Engineer: The target is phosphoribosylformylglycinamidine synthase subunit PurS from a Thermoplasmata archaeon.

Target sequence: MDPTQRTVRIEVRVSLKPGVMDAEAESVEKALGLLAISPTPVVQTARIYDLEFSGVTVEEARRLAQEAVDRLLANPVVHRVSVRADPG

Starting nanobody, numbered sequentially along the chain: QVQLQESGGGLVQAGGSLRLSCAGSGRISDDEWIAWFRQAPGKEREFVSSIEWLGGDTVYRDSVKGRFTIARDNAANAVYLQMNSLKPEDTAVYYCAADDDETFLYYWGQGTQVTVSS

A model of the two together, with the target as the first chain:
Amino acid sequence: MDPTQRTVRIEVRVSLKPGVMDAEAESVEKALGLLAISPTPVVQTARIYDLEFSGVTVEEARRLAQEAVDRLLANPVVHRVSVRADPG
Amino acid sequence: QVQLQESGGGLVQAGGSLRLSCAGSGRISDDEWIAWFRQAPGKEREFVSSIEWLGGDTVYRDSVKGRFTIARDNAANAVYLQMNSLKPEDTAVYYCAADDDETFLYYWGQGTQVTVSS
Repeated sequence: MDPTQRTVRIEVRVSLKPGVMDAEAESVEKALGLLAISPTPVVQTARIYDLEFSGVTVEEARRLAQEAVDRLLANPVVHRVSVRADPG
Repeated sequence: QVQLQESGGGLVQAGGSLRLSCAGSGRISDDEWIAWFRQAPGKEREFVSSIEWLGGDTVYRDSVKGRFTIARDNAANAVYLQMNSLKPEDTAVYYCAADDDETFLYYWGQGTQVTVSS
């Protein structure tokens, strides 16, 4: 199979920087406490974007994913981002 | 995985200063954030400050902005919290923790006591 015809999958994970308030996570923590789930966990939320590219190298897919992060998927003031290639 | 040990706590008068250290054993990943938390008796643990290990980006709790400064020394594998203009309300056990963005696990130290007297 021609390597340039492979599908490249990039996982983009967007979450908040440590210390930035996560209101959804706080609500979940409170609800778990009310349900008597003990010890109550510390909760963090994240959003996952699975980006599937065709006809590009892993290196180019990473670059395009990073451009998407920079222009759309994240706010650099409050978010931290993980970009990983998923070999499938 | 990194293990963390806090030091530098003690007794100080209000208005005084302390510098806390958080020494890591083992490699701290570039994506990792190192954070300080504190817990006073009878209160929930609260966030104080964090720093991105490679990039040096920082976050501060509003009540400590301008008084506390977090810094890292990559060569020494350590993070520091400089605490100035201390108030009795800052009295707590201070913990450092690593927050690995790949695993999302916190690795906690054992804590160091800070007591600020009037």

Analyst: All structures and binding outcomes here are computed predictions, not measurements.

Engineer: What happens on changing the binder's aspartate 99 to glutamine, in CDR3?

Analyst: The modelled interface deteriorates. Asp99 rests against target Pro18 and forms a salt bridge with target Arg80, whereas the variant cannot be placed reliably. Neutral glutamine gives up that charge pair, which may matter in the loop as it stands. The starting design remains the baseline.

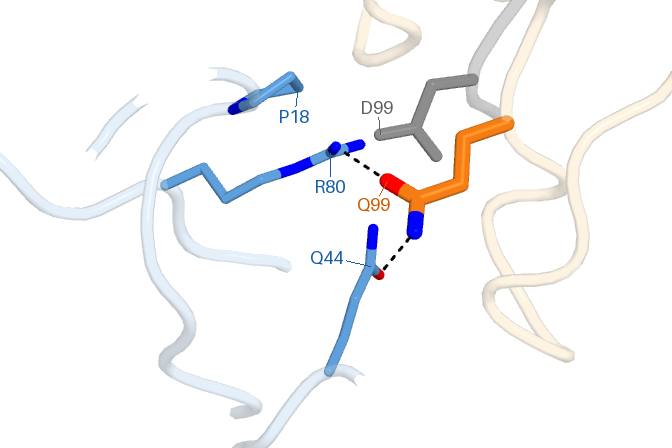
Aspartate 99 to glutamine is shown near target Pro18, Gln44 and Arg80, with the old side chain gray, the new one orange and target residues blue. Each close-up shows one of several predicted models, with close polar atoms joined by dashes; the discussion ignores those that don't recur across predictions.

Engineer: And tryptophan 33 to aspartate, in CDR1?

Analyst: That is predicted to be damaging. Trp33 lies against target Lys17 and Pro18, and with aspartate no dependable binding arrangement emerges. An acid could in principle pair with lysine, but this patch probably prefers a broad ring covering the proline and the lysine's hydrocarbon stem.

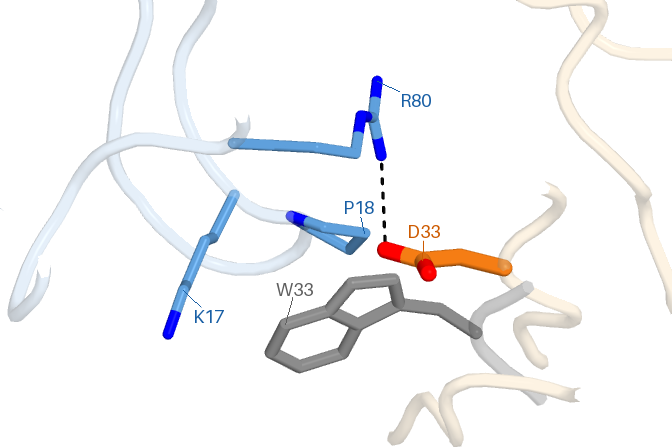
Tryptophan 33 to aspartate appears beside target Lys17, Pro18 and Arg80.

Engineer: What about aspartate 99 to threonine, aspartate 100 to serine and aspartate 101 to asparagine together?

Analyst: The modelled interface improves, and this becomes the baseline. Asp101 only leaned on target Arg80. Asn101 keeps that contact, packs against target Arg13, makes hydrogen bonds with it involving both backbones, and bonds to target Ser15 and Ser82. Thr99 stays on target Pro18 without the salt bridge, Ser100 grazes Arg80, and binder Tyr106 loses its hydrogen bond to target Gln44.

An amide both donates and accepts hydrogen bonds, which plausibly suits these target strands, but the three changes share the credit.

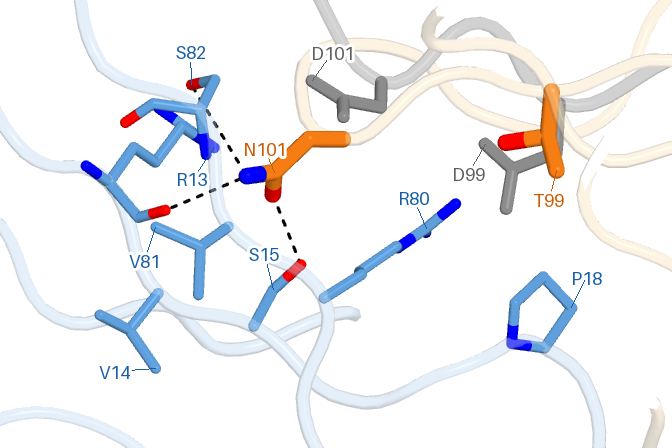
Aspartate 101 to asparagine and aspartate 99 to threonine are shown with target Arg13, Ser15, Pro18, Arg80 and Ser82.

Engineer: From there, how do aspartate 57 to serine, asparagine 101 to glutamine and phenylalanine 104 to methionine fare?

Analyst: They are predicted to be very damaging, leaving the binder's position uncertain. In the baseline, CDR2's Asp57 forms a salt bridge with target Lys17, and Phe104 covers target Val42, Val43 and Gln44. Losing the charge, losing the ring or lengthening the amide at 101 could each contribute.

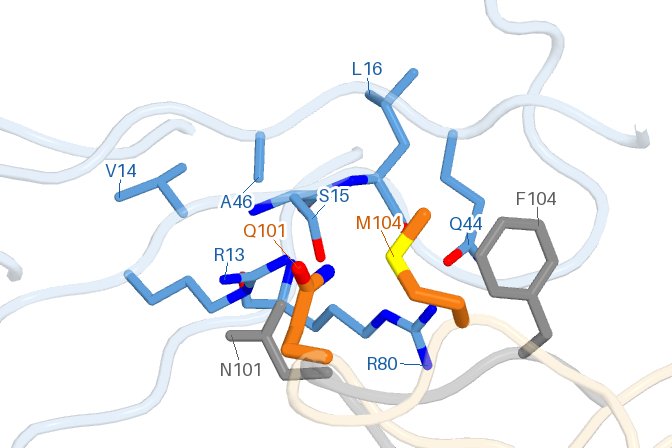
Asparagine 101 to glutamine and phenylalanine 104 to methionine are overlaid on the baseline pose near target Arg13, Ser15, Gln44 and Arg80.

Engineer: What comes of aspartate 31 to tryptophan with serine 100 to aspartate?

Analyst: The modelled interface deteriorates sharply, with no trustworthy placement. CDR1's Asp31 has no stable target contact and Ser100 only brushes target Arg80, so the contacts do not explain the loss.

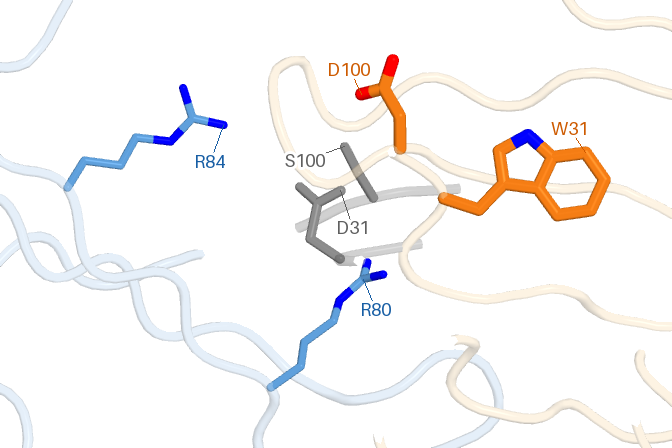
Serine 100 to aspartate and aspartate 31 to tryptophan are superimposed on the baseline pose with target Arg80 and Arg84.

Engineer: Take serine 100 to histidine, asparagine 101 to methionine and phenylalanine 104 to tryptophan.

Analyst: This variant is predicted to be highly damaging, and its binding geometry is unresolved. Methionine cannot reproduce the side-chain hydrogen bonding of Asn101 around target Arg13, Ser15 and Ser82. The larger rings at 100 and 104 might also crowd the loop.

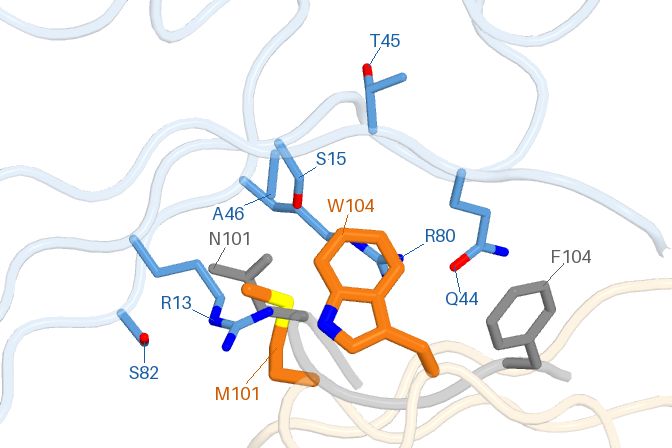
Asparagine 101 to methionine and phenylalanine 104 to tryptophan appear with target Arg13, Ser15, Gln44 and Ser82.

Engineer: How about tryptophan 33 to lysine, threonine 99 to tyrosine and glutamate 102 to tyrosine?

Analyst: The modelled interface deteriorates greatly, and no convincing complex emerges. Trp33 and Thr99 both touch target Pro18 in the baseline, while Glu102 pairs with target Arg84. The variant removes that acid, adds bulk at 99 and would put a positive charge near target Lys17. Any of these could be responsible.

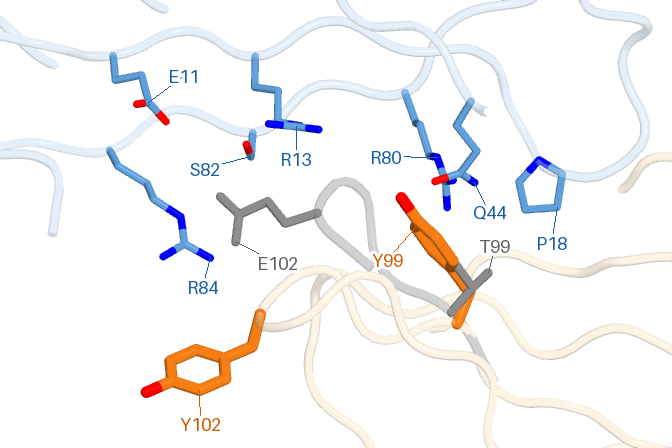
Glutamate 102 to tyrosine and threonine 99 to tyrosine are laid onto the baseline pose near target Pro18, Arg80 and Arg84.

Engineer: And aspartate 31 to serine, aspartate 57 to glutamate and asparagine 101 to lysine?

Analyst: Together they are predicted to be severely damaging, with no reliable pose. Lysine would replace the hydrogen-bonding Asn101 with a positive charge beside target Arg13 and Arg80, a likely source of repulsion. Glu57 keeps its charge, though its extra length may suit target Lys17 less well.

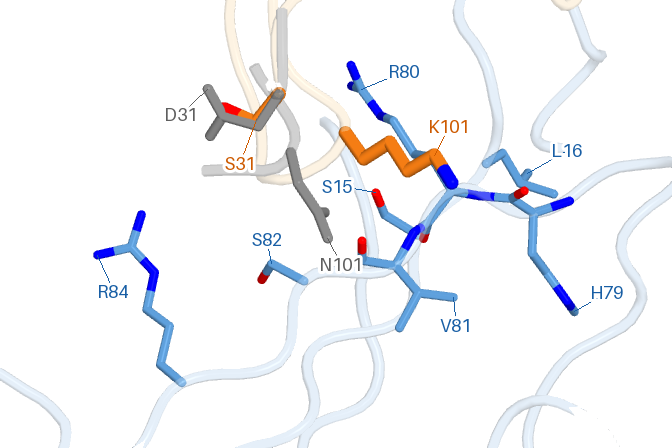
Asparagine 101 to lysine and aspartate 31 to serine are overlaid on the baseline pose with target Ser15, Arg80, Val81 and Ser82.

Engineer: What do glutamate 102 to aspartate and threonine 103 to serine do?

Analyst: The pair is predicted to be advantageous and joins the baseline. The shorter Asp102 gives up the salt bridge to target Arg84 and only skims target Arg13 and Ser82. Where Thr103 had no lasting contact, the backbone of Ser103 hydrogen-bonds to target Arg80.

Binder Asn101 gains a bond to the backbone of target Val81. It loses those to Ser15 and the Arg13 backbone, along with its Arg13 packing, though its own backbone still bonds to Arg13. Binder Phe104 gains contact with target Arg13 and Thr45. The smaller side chains seem to let the loop settle differently.

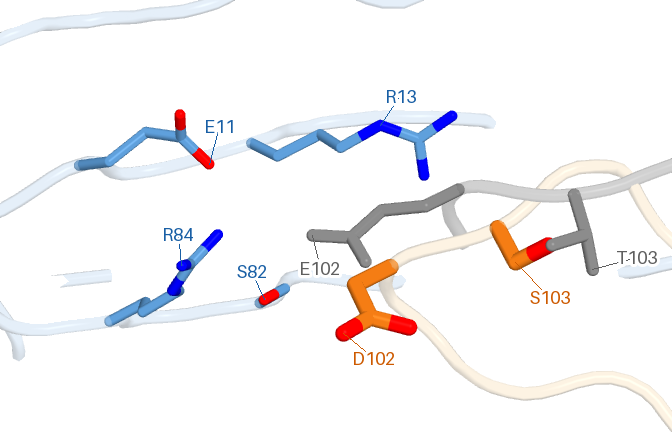
Glutamate 102 to aspartate and threonine 103 to serine are shown with target Glu11, Arg13, Ser82 and Arg84.

Engineer: What about tryptophan 33 to lysine, asparagine 101 to glutamine and phenylalanine 104 to threonine?

Analyst: The modelled interface deteriorates badly, and the binder finds no clear position. Two aromatic surfaces disappear: Trp33 on target Lys17 and Pro18, and Phe104 on target Arg13 and Gln44 through Ala46. Glutamine may also be too long to preserve the bond to target Val81.

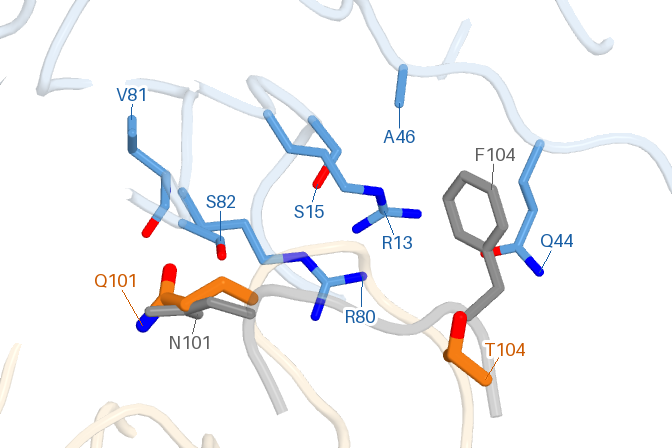
Phenylalanine 104 to threonine and asparagine 101 to glutamine are superimposed on the baseline pose near target Arg13, Gln44, Ala46 and Val81.

Engineer: Consider aspartate 57 to asparagine, threonine 99 to isoleucine and serine 103 to leucine.

Analyst: That combination is predicted to be strongly damaging, without a dependable placement. Asparagine removes the charge that pairs with target Lys17. Thr99 lightly touches target Pro18 and Arg80, and Ser103 bonds to Arg80 through its backbone. Leucine has the same backbone groups, so any harm there may come from its bulk or from loop shape.

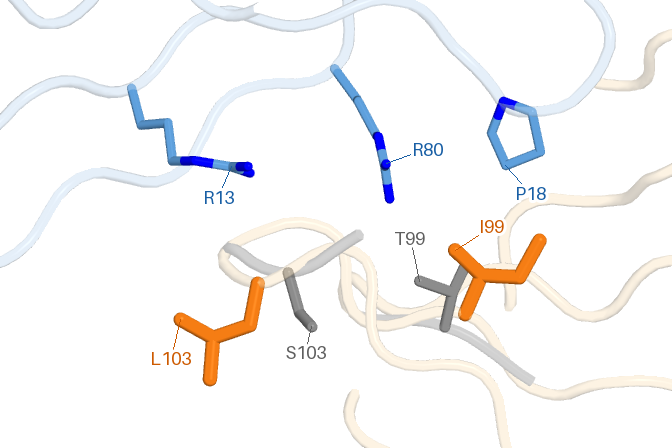
Serine 103 to leucine and threonine 99 to isoleucine are laid onto the baseline pose beside target Arg13, Pro18 and Arg80.

Engineer: How does leucine 105 to arginine fare, in CDR3?

Analyst: The modelled interface improves, so Arg105 enters the baseline. Neither side chain makes a consistent target contact, although binder Asn101 now packs against target Ser82. An indirect effect on the loop is possible, but the contacts offer little explanation.

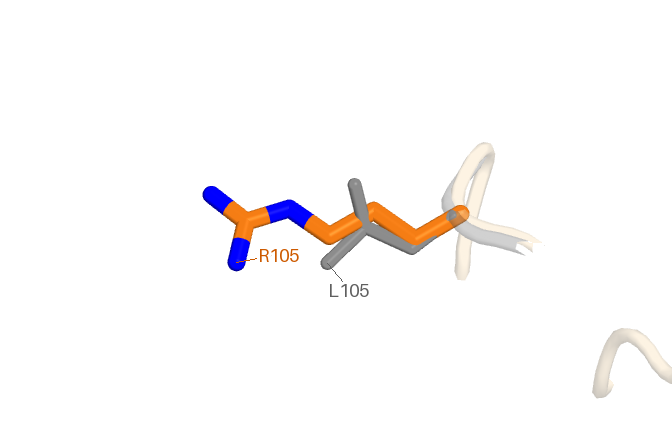
Leucine 105 to arginine is shown with no target residue close enough to draw.

Engineer: And valine 59 to glutamate, in CDR2?

Analyst: This single change is predicted to be very damaging. Val59 nestles against target Lys17, Gly19 and Val20, while the variant has no well-defined pose. Despite the nearby lysine, this spot appears to favor a compact nonpolar group, perhaps because partly burying a carboxylate is costly.

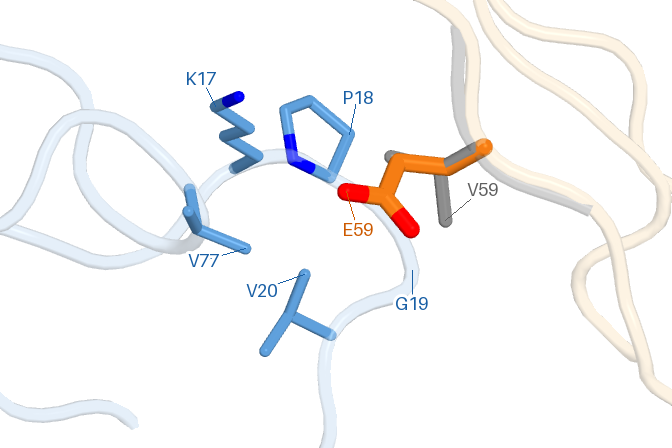
Valine 59 to glutamate is overlaid on the baseline pose near target Lys17, Gly19 and Val20.

Engineer: What follows from asparagine 101 to proline with serine 103 to threonine?

Analyst: The modelled interface deteriorates steeply. Pro101 still lies against target Arg80, Val81 and Ser82, but the hydrogen bonds to target Arg13 and Val81 vanish. Thr103 merely grazes Arg13, and the backbone bond to Arg80 is gone. Proline has neither a backbone NH nor a side-chain amide, and the result suggests that packing alone is insufficient here.

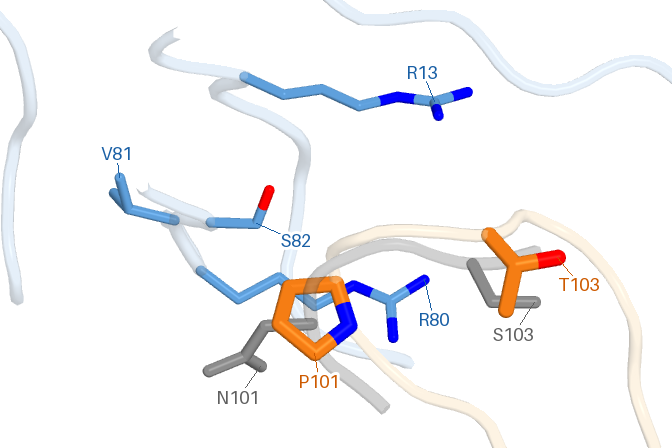
Asparagine 101 to proline and serine 103 to threonine appear with target Arg13, Arg80, Val81 and Ser82.

Engineer: How about asparagine 101 to tyrosine with phenylalanine 104 to threonine?

Analyst: Those changes are predicted to be highly damaging, and the complex cannot be modelled with confidence. Tyrosine may not fit where Asn101 bonds to target Val81, and threonine offers far less surface than Phe104 to target Arg13 and Gln44 through Ala46.

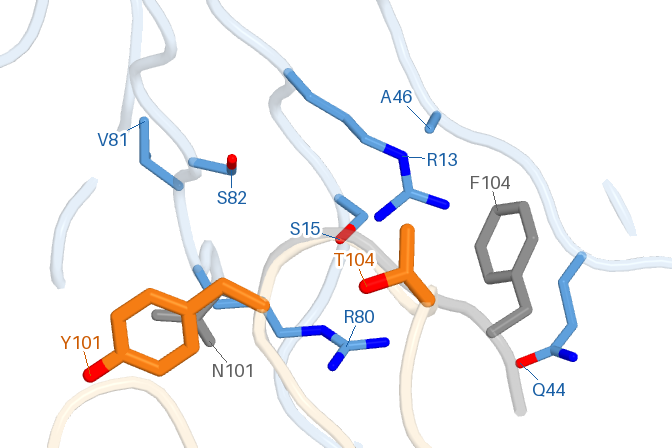
Phenylalanine 104 to threonine and asparagine 101 to tyrosine are superimposed on the baseline pose with target Arg13, Gln44, Ala46 and Val81.

Engineer: What does aspartate 102 to glutamate do by itself?

Analyst: The modelled interface deteriorates sharply. Asp102 has only glancing contacts, whereas Glu102 regains the salt bridge to target Arg84 and bonds to target Ser82, but also approaches the like charge of target Glu11. Binder Asn101 shifts its contacts from target Val81 back toward Arg13 and Ser15, and binder Ser100 loses a backbone bond it makes to target Arg80 in the baseline.

One extra methylene thus appears to cost more, through repulsion or loop position, than the salt bridge returns.

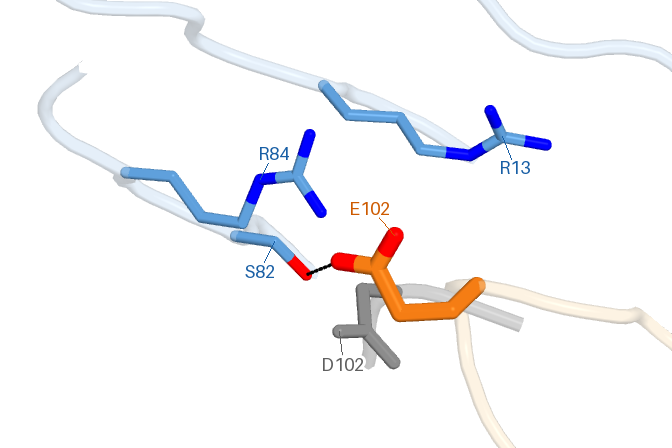
Aspartate 102 to glutamate is shown beside target Arg13, Ser82 and Arg84.

Engineer: And threonine 99 to aspartate, serine 100 to threonine and phenylalanine 104 to leucine?

Analyst: The variant is predicted to be severely damaging. Asp99 forms a salt bridge with target Arg80, as does Asp102 with target Arg84. However, Thr100 loses the backbone bond to Arg80, and Leu104 retains only target Gln44 from the phenylalanine's patch. Asn101 gains a bond to target Ser15 but loses those to Arg13 and Val81. Again, added charge pairs seem unable to make up for lost backbone bonding and packing.

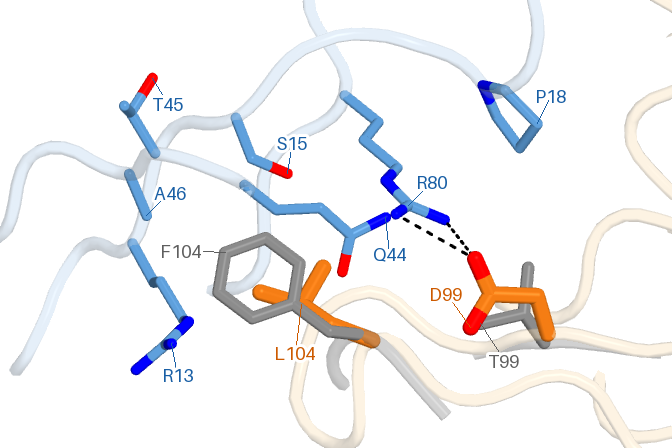
Phenylalanine 104 to leucine and threonine 99 to aspartate appear with target Arg13, Pro18, Gln44 and Arg80.

Engineer: Which design comes out best overall?

Analyst: The baseline carrying Thr99, Ser100, Asn101, Asp102, Ser103 and Arg105. Its modelled interface improves greatly on the start and is predicted with confidence.

Final sequence: QVQLQESGGGLVQAGGSLRLSCAGSGRISDDEWIAWFRQAPGKEREFVSSIEWLGGDTVYRDSVKGRFTIARDNAANAVYLQMNSLKPEDTAVYYCAATSNDSFRYYWGQGTQVTVSS

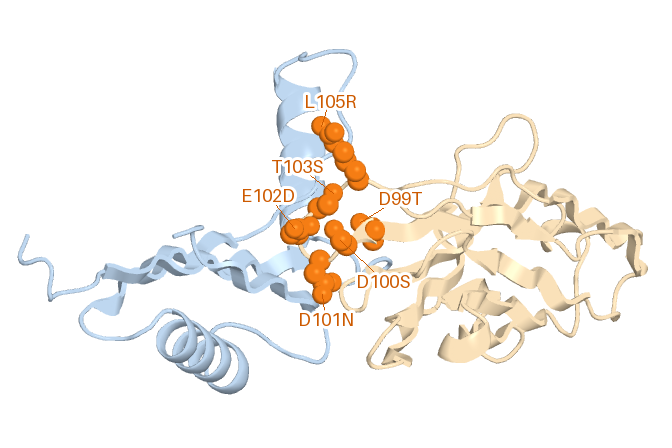
The whole final complex shows the target in pale blue and the binder in pale orange, with side chains that differ from the start as orange spheres.

Engineer: What does this target want from a binder?

Analyst: At the target's Lys17 to Val20 loop, the predictions favor a broad aromatic at binder position 33 and a compact nonpolar residue at 59, each supported by a single change. Asp57 supplies a salt bridge, though it is only ever changed alongside other residues. Framework Phe47 packs on this loop and Ser50 bonds to its backbone, but neither is varied.

Along the target's strands, they favor small polar CDR3 residues: Ser100 and Ser103 presenting their backbones to target Arg80, and Asn101 bonding to target Arg13 and Val81. Beside them, aromatic Phe104 covers target Arg13 and Gln44 through Ala46. Those preferences rest on combined changes, whereas aspartate over glutamate at 102 and arginine over leucine at 105 are each isolated.

The predictions disfavor acids at 33 and 59, bulky replacements from 99 through 103, and salt bridges gained at the expense of the CDR3 loop's backbone hydrogen bonds.